Designing a nanobody against a DUF2845 domain-containing protein

How does a binder grip a surface made largely of strands and loops, where greasy side chains sit among charges and exposed backbone? It has to cover the nonpolar patches while giving the polar groups beside them something in exchange for the water they lose. That was the problem posed by this DUF2845 domain-containing protein from Pseudomonadaceae. Every structure and binding outcome here was computed, and no affinity was measured.

Target sequence: MSPRPLLLLLLLATGTSQAASLRCGSALVSTGSTTHEVRGKCGDPLSVTPLGERQVTDGYGYRQVEFVEEWAYGPWNGMLYFLTFRGGRLDQVDSKRAN

Starting nanobody: EVQLVESGGGLVQAGGSLRLSCAASGSISSIWVMGWYRQAPGKQRVVVASISSSGNIKYSNSVKGRFTISRDNAKNTVYLQMNSLKPEDTAVYYCWLLDYDLNLYWGQGTQVTVSS

The predicted pose of the binder on its target:
Amino acid sequence: MSPRPLLLLLLLATGTSQAASLRCGSALVSTGSTTHEVRGKCGDPLSVTPLGERQVTDGYGYRQVEFVEEWAYGPWNGMLYFLTFRGGRLDQVDSKRAN
Amino acid sequence: EVQLVESGGGLVQAGGSLRLSCAASGSISSIWVMGWYRQAPGKQRVVVASISSSGNIKYSNSVKGRFTISRDNAKNTVYLQMNSLKPEDTAVYYCWLLDYDLNLYWGQGTQVTVSS
């Protein structure tokens, strides 16, 4: 009788992960951080990629336009980090292991 | 497969200059970032500089103003011009390359030794 249920756990090793924060050495940046704060704490990114615009509804019900951009950091211990900024504020951190 | 070959290392007196080169060969149609790390004896490998395909440049604070990274896309080559060298710049310098498929390649390293 072979144990095969643990093989499903191995599927977790290669996917994209999302996080609320990124550690840059001893500094931490979190969702809501400005581009200025992130650059000050984490240094210049590997690249900045414009992702276009999106429309959002603000707290007063008005439609607003936000620029979206992606910053890349790493490789740190084989990991790459992709930061999505909306309207100049960090929205999402995705991590991927380099191949 | 991609291969990276560094050159230009050597022995130089403090205050001197060296220029490192790293040429990429093989299946290299999709290069994104090229850069340099260095490893001093007994230390961890640390960032020096990188340059992306769109021209984004990054330097560590310890080399800013003294080192200049550049790339020649026609030759798939990255360069590191190192001026005002200090003994603390002594290390093995490793070229690295990241393609758009997130494959990461390393060179074998070139020794830089700065004597006082």
């Amino acid at each position: 009788m072979s144990p095969r249920p643990l093989l499903l756990l191995l599927l977790l090793a290669t996917g994209t992960s999302q996080a609320a924060s990124l550690r840059c050495g001893s500094a931490l940046v979190s969702t809501g951080s400005t581009t200025h704060e992130v650059r000050g704490k984490c240094g210049d990114p590997l690249s900045v990629t414009p992702l276009g615009e999106r429309q959002v509804t603000d707290g007063y019900g008005y439609r607003q336009v936000e620029f979206v951009e992606e910053w890349a950091y790493g490789p740190w211990n084989g990991m790459l980090y992709f930061l999505t900024f909306r309207g100049g504020r960090l929205d999402q951190v995705d991590s991927k292991r380099a191949n | 497969e991609v291969q990276l070959v560094e050159s230009g290392g050597g022995l130089v007196q403090a205050g001197g200059s060296l220029r490192l080169s790293c040429a990429a060969s093989g299946s290299i149609s999709s290069i994104w970032v090229m850069g340099w790390y260095r490893q001093a004896p007994g230390k961890q490998r640390v960032v020096v500089a990188s340059i992306s395909s769109s021209g984004n440049i990054k330097y560590s604070n310890s080399v800013k103003g003294r080192f200049t990274i550049s790339r020649d896309n026609a030759k798939n080559t990255v360069y590191l011009q190192m001026n005002s060298l200090k003994p603390e710049d002594t290390a093995v310098y490793y070229c690295w390359l990241l393609d758009y498929d997130l494959n990461l390649y390393w060179g074998q390293g070139t020794q830089v030794t700065v004597s006082s």

Numbering runs sequentially along each chain and follows no antibody scheme. In the starting model, the binder's CDR1 set Trp32 against target Ser47, Ala72 and Phe82, while CDR2 lay along target Asp44, Ser47 and Val48. CDR3 covered target Pro75, Leu80 and Phe82 and made backbone hydrogen bonds with the target's last residue, Asn99. Each variant was made by substitution in the best design so far and compared with it.

1. The first variant changed lysine 58 to tyrosine in CDR2, and the modelled interaction got stronger. Lysine had lain against target Asp44 and hydrogen-bonded to its backbone. Tyrosine hydrogen-bonded to target Arg39 and Asp44 and rested against Asp44, Pro45 and Val48, probably benefiting from a nonpolar ring with a polar tip. The pose shifted: binder Val47 reached target Asp44 and Pro45, binder Val33 moved from target Leu46 to Ser47, and binder Trp32 left target Ser47 and Ala72. This became the best design so far.

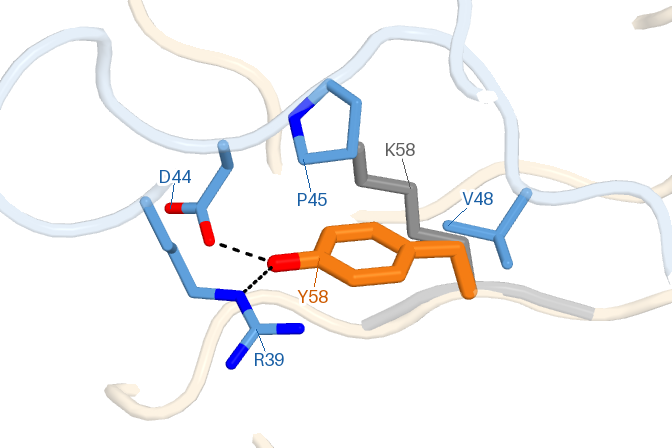
Lysine 58 to tyrosine near target Arg39, Asp44, Pro45 and Val48, with the old binder laid onto the new pose, the old side chain gray, the new one orange and target residues blue. Each close-up shows one of several predicted models, with close polar atoms joined by dashes; the text counts only contacts that most of the models share.

2. Changing serine 52 to threonine, also in CDR2, left predicted binding about the same. Serine had no steady contact, and threonine only grazed target Ser47 and Thr49, while binder Asn103 settled against target Asn99. The extra methyl group apparently buried too little to matter, and serine stayed.

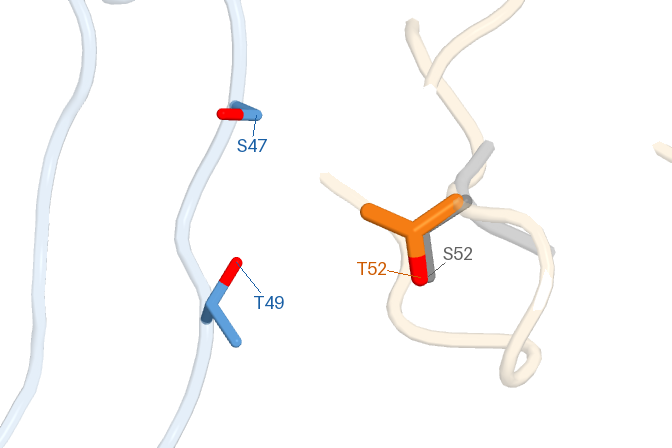
Serine 52 to threonine, with target Ser47 and Thr49.

3. In CDR3, leucine 104 to isoleucine made no real difference to the modelled interaction. Both isomers leaned on target Pro75, whose nonpolar ring seemed indifferent to where the side chain branched. Leucine was retained.

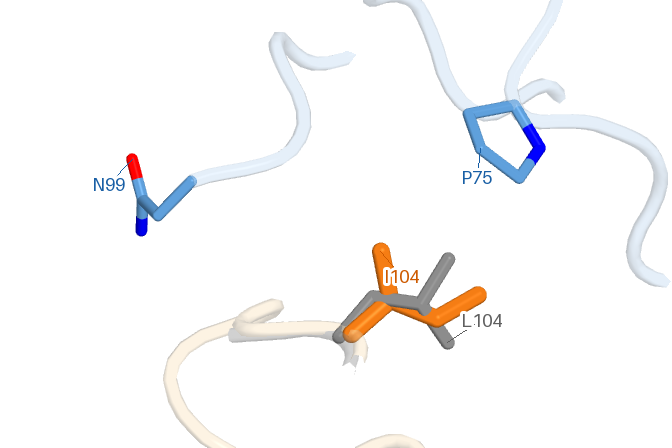
Leucine 104 to isoleucine, with target Pro75 and Asn99.

4. A variant combining tryptophan 32 to phenylalanine with leucine 102 to isoleucine was predicted to bind far more weakly. Binder Trp32 had touched target Phe82, while binder Leu102 had lain against target Leu80 and Lys96 and shared a backbone hydrogen bond with Asn99. No reliable pose emerged. The smaller ring or the earlier branch could have spoiled the fit, and neither was kept.

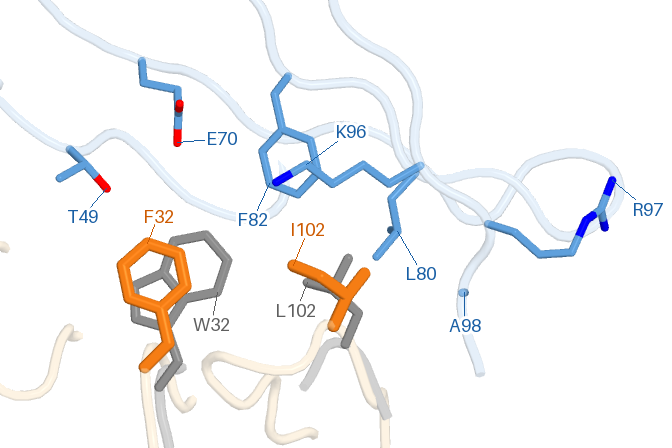
Tryptophan 32 to phenylalanine and leucine 102 to isoleucine, with target Leu80, Phe82 and Lys96.

5. With asparagine 103 to arginine and leucine 104 to glutamate, the modelled interaction got much weaker. Binder Asn103 had only brushed target Asn99, but binder Leu104 had covered target Pro75. The variant could not be placed with confidence. A carboxylate beside a proline ring may have been costly, although the arginine could also have been responsible.

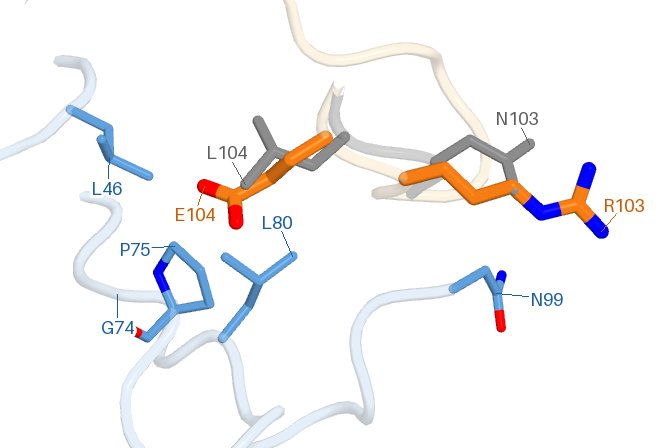
Asparagine 103 to arginine and leucine 104 to glutamate, laid onto the earlier pose, with target Pro75 and Asn99.

6. Leucine 104 to tryptophan, on its own, gave a variant predicted to bind far more weakly. Leucine's contact with target Pro75 gave way to an uncertain pose. Tryptophan is also largely nonpolar, so its shape may have been awkward in this particular design, but the contacts did not establish a cause. Leucine stayed.

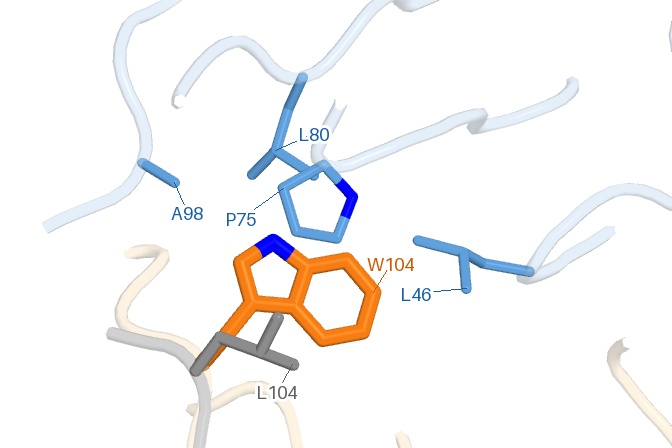
Leucine 104 to tryptophan, laid onto the earlier pose, with target Leu46, Pro75, Leu80 and Ala98.

7. Valine 33 to proline in CDR1 came together with leucine 102 to isoleucine, and the modelled interaction weakened sharply. The original residues had met target Ser47 and the Leu80 and Lys96 patch, respectively, and no dependable arrangement replaced them. Proline restricts the backbone and removes an amide hydrogen, but isoleucine 102, shared with variant 4, was equally suspect.

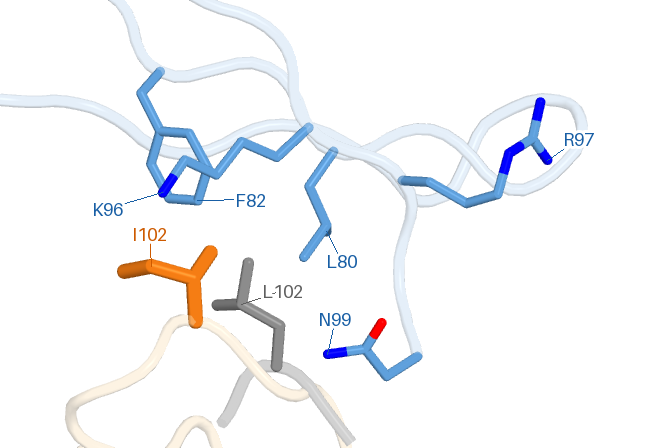
Leucine 102 to isoleucine, with target Leu80, Phe82, Lys96 and Asn99.

8. After the single substitution of tryptophan 32 to threonine, the nanobody was predicted to bind much more weakly. The indole had reached target Phe82, whereas the threonine variant found no convincing pose. A short, branched side chain probably could not span that distance, so tryptophan remained.

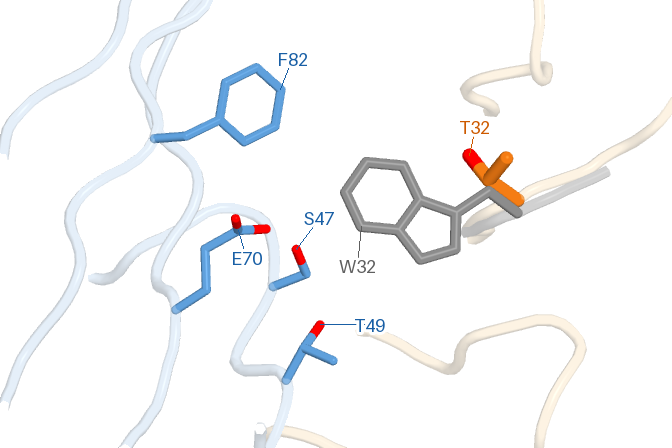
Tryptophan 32 to threonine, with target Ser47, Thr49, Glu70 and Phe82.

9. The modelled interaction got weaker when the binder went from tyrosine 58 to arginine. Arginine still touched target Asp44, but traded tyrosine's hydrogen bonds and its contacts with Pro45 and Val48 for a contact with Leu46 and a hydrogen bond to the Gly74 backbone. The pose slid back toward the starting one, and binder Val47 lost target Asp44 and Pro45. As with lysine, a flexible positive side chain seemed a poorer match here than tyrosine, despite the nearby aspartate.

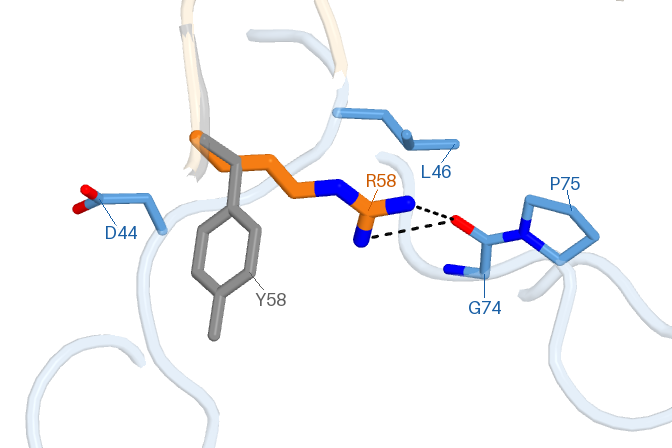
Tyrosine 58 to arginine, with the old binder laid onto the new pose, near target Asp44, Leu46, Gly74 and Pro75.

10. Valine 33 to serine, tyrosine 58 to tryptophan and leucine 102 to valine together made the modelled interaction far weaker. They disturbed contacts in all three CDRs, including those with target Ser47, Asp44 and Leu80, and left the pose unresolved. Tryptophan lacks tyrosine's hydroxyl and valine is shorter than leucine, but no single cause could be assigned.

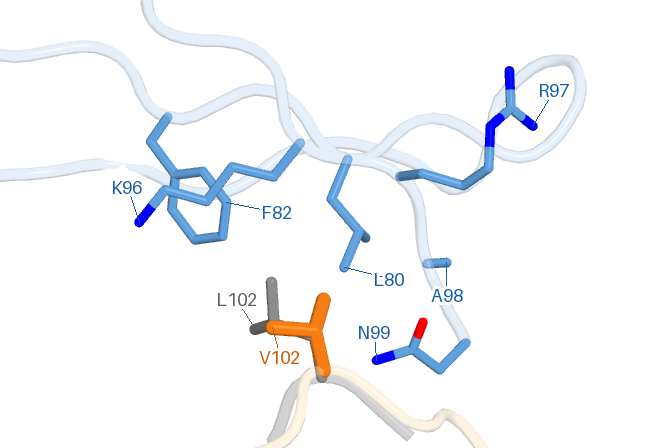
Leucine 102 to valine, laid onto the earlier pose, with target Leu80, Phe82, Lys96 and Asn99.

11. Within CDR3, aspartate 101 to leucine plus leucine 102 to glycine yielded a variant predicted to bind far more weakly. Both original residues had hydrogen-bonded to target Asn99 through their backbones, and the variant had no trustworthy pose. Glycine removed the side chain covering target Leu80 and may have loosened the loop, though its effect was not separable from its neighbor's.

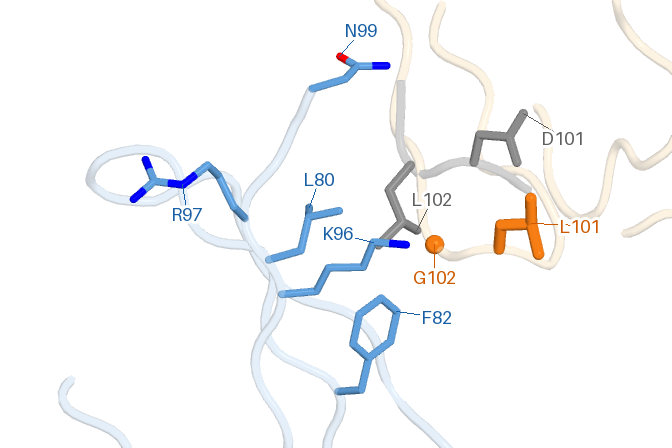
Aspartate 101 to leucine and leucine 102 to glycine, with target Leu80, Lys96 and Asn99.

12. The next variant carried asparagine 56 to proline, aspartate 101 to alanine and leucine 102 to aspartate, and its modelled interaction was much weaker. Binder Asn56 in CDR2 had rested on target Pro50, while the other two had held target Asn99. No clear binding mode survived. Placing a charge against target Leu80 was one plausible cost among the three changes.

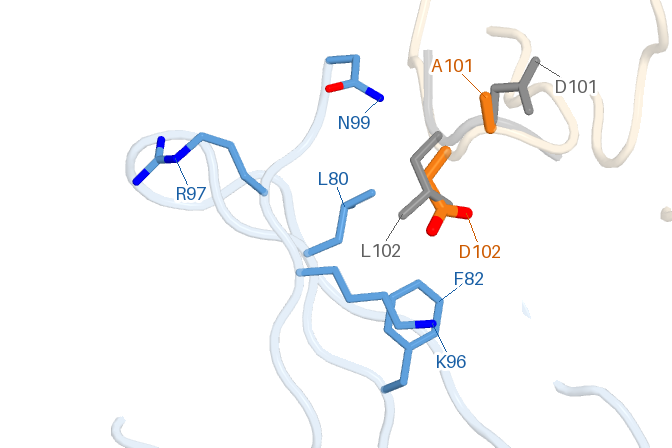
Aspartate 101 to alanine and leucine 102 to aspartate, laid onto the earlier pose, with target Leu80, Lys96 and Asn99.

13. Serine 50 to aspartate, alone in CDR2, was enough to make the modelled interaction far weaker. Serine had hydrogen-bonded to the backbone of target Leu46, and the variant could not be positioned reliably. Aspartate is larger, costly to bury and normally unable to donate a hydrogen bond, any of which might have been unwelcome so close to the target's strand.

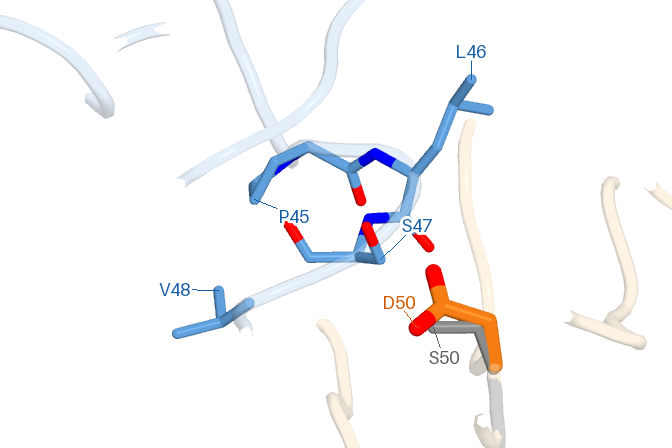
Serine 50 to aspartate, laid onto the earlier pose, with target Pro45, Leu46, Ser47 and Val48.

14. Pairing tryptophan 32 to valine with asparagine 103 to serine produced a nanobody predicted to bind much more weakly, with a pose too uncertain to read. Binder Asn103 had scarcely met target Asn99, so the lost reach toward target Phe82 was the likelier cause. That fitted the threonine result, although valine was not tested alone.

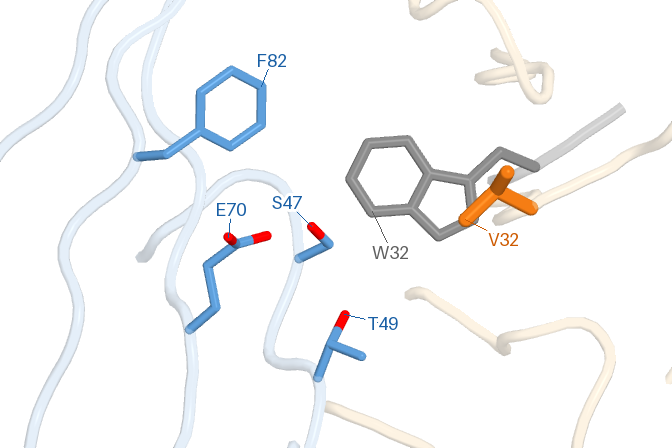
Tryptophan 32 to valine, with target Ser47, Thr49, Glu70 and Phe82.

15. With serine 50 to alanine, the modelled interaction got weaker. Alanine merely skimmed target Leu46, and the hydrogen bond to its backbone disappeared. The pose shifted, with binder Trp32 moving from target Phe82 to Ala72 and binder Val47 leaving target Asp44. Since only a hydroxyl had been removed, that group probably helped hold the binder in register. Serine stayed.

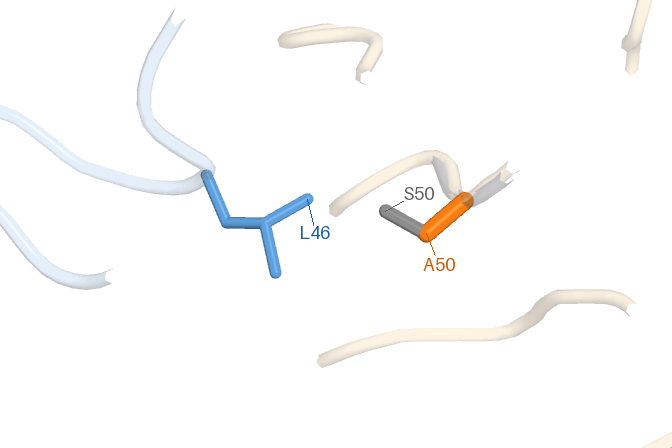
Serine 50 to alanine, with the old binder laid onto the new pose, near target Leu46.

16. A variant with asparagine 56 to serine, tyrosine 58 to lysine and leucine 104 to tryptophan was predicted to bind far more weakly. The replaced residues had touched target Pro50, the Asp44 region and Pro75, and no credible pose remained. Lysine 58 and tryptophan 104 had each fared worse separately, so little could be learned about serine 56.

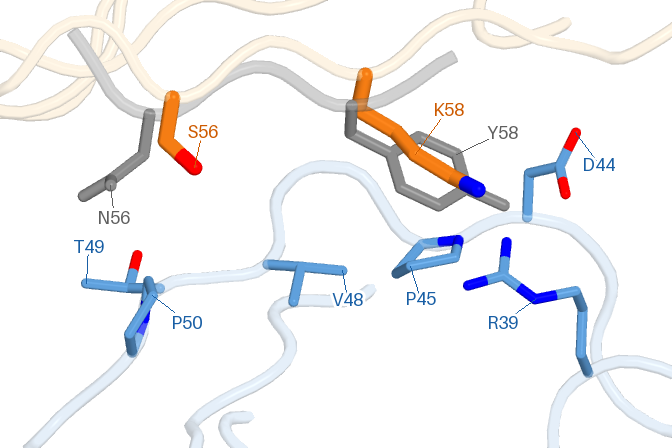
Asparagine 56 to serine and tyrosine 58 to lysine, with target Arg39, Asp44, Val48 and Pro50.

17. Tyrosine 58 to phenylalanine, joined by leucine 98 to tryptophan in CDR3, weakened the modelled interaction greatly and left the placement in doubt. Phenylalanine lacked the hydroxyl for hydrogen bonding with target Arg39 and Asp44. Tryptophan added bulk where leucine had lightly touched target Leu80. Either could have been at fault, and both were discarded.

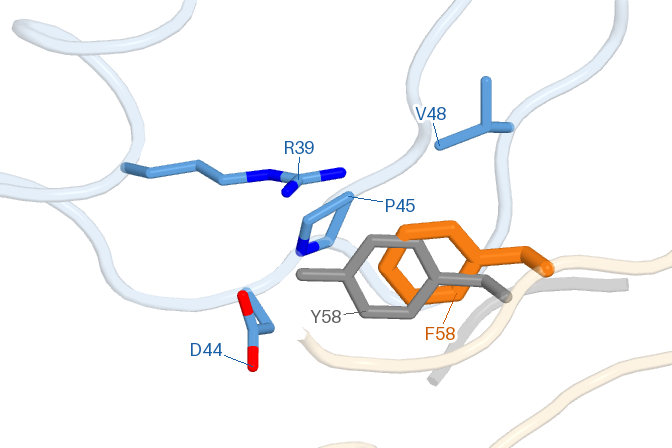
Tyrosine 58 to phenylalanine, with target Arg39, Asp44, Pro45 and Val48.

18. Tryptophan 32 to arginine, tryptophan 96 to tyrosine and aspartate 101 to glutamate gave a variant predicted to bind more tightly. Binder Arg32 kept the contact with target Phe82 and added a salt bridge to Glu70. In CDR3, binder Tyr96 still lay against target Leu46 and now hydrogen-bonded to its backbone, while binder Glu101 preserved the backbone bond to target Asn99. Adding polar partners without giving up packing plausibly explained the gain, though no substitution was isolated. All three were carried forward.

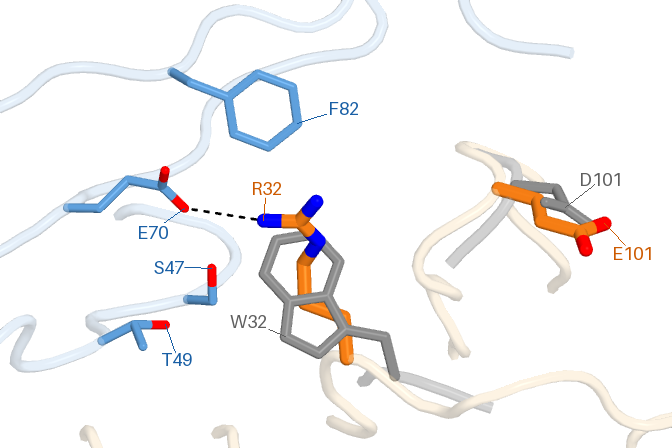
Tryptophan 32 to arginine and aspartate 101 to glutamate, with target Ser47, Thr49, Glu70 and Phe82.

19. On that background, serine 52 to threonine and leucine 104 to tryptophan made the modelled interaction stronger. Threonine grazed target Ser47, Val48 and Thr49, where serine had made no steady contact. Tryptophan kept leucine's contact with target Pro75 and added Leu46 and a backbone hydrogen bond with Asn99, while binder Leu98 settled onto target Leu80. Separately, these substitutions had been neutral and strongly unfavorable, so context mattered. Perhaps the smaller binder Tyr96, also beside target Leu46, had made room, but that was not tested. Both were kept.

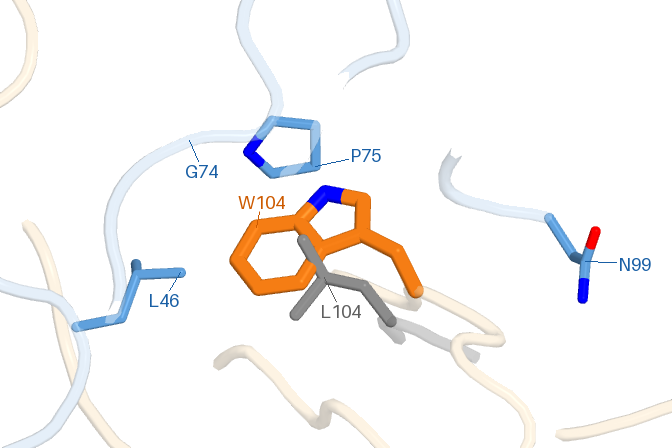
Leucine 104 to tryptophan, with target Leu46, Gly74, Pro75 and Asn99.

Variant 19 was the best design overall, with a confidently modelled interface, and was predicted to bind far more tightly than the starting nanobody. It carried Arg32, Thr52, Tyr58, Tyr96, Glu101 and Trp104.

Final nanobody: EVQLVESGGGLVQAGGSLRLSCAASGSISSIRVMGWYRQAPGKQRVVVASITSSGNIYYSNSVKGRFTISRDNAKNTVYLQMNSLKPEDTAVYYCYLLDYELNWYWGQGTQVTVSS

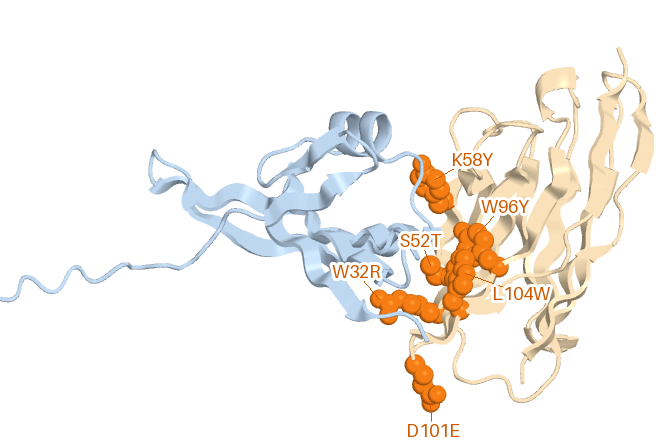
The whole final complex, with the target pale blue, the binder pale orange and the side chains that differ from the start as orange spheres.

What, then, did this target want? Along its stretch from Asp44 to Val48, the predictions favored hydroxyl groups backed by packing. Binder Tyr58 covered target Pro45 and Val48 and hydrogen-bonded to Asp44, with framework Val47 and Ser60 alongside, while binder Ser50 and Tyr96 bonded to the target's Leu46 backbone. At binder position 32, they favored a long side chain reaching target Phe82, with arginine also pairing with Glu70. In CDR3, the favored design had leucines at 98 and 102 over target Leu80, backbone bonds to target Asn99, and a nonpolar residue at 104 over target Pro75.

The predictions argued against lysine or arginine at binder position 58, short side chains at 32, and adding a charge or removing the hydroxyl at 50. Every variant that replaced binder Leu102 fared badly, though always with other substitutions present. Tryptophan at 104 was favored only alongside Arg32, Thr52, Tyr96 and Glu101, so it should not be assumed to help in another background.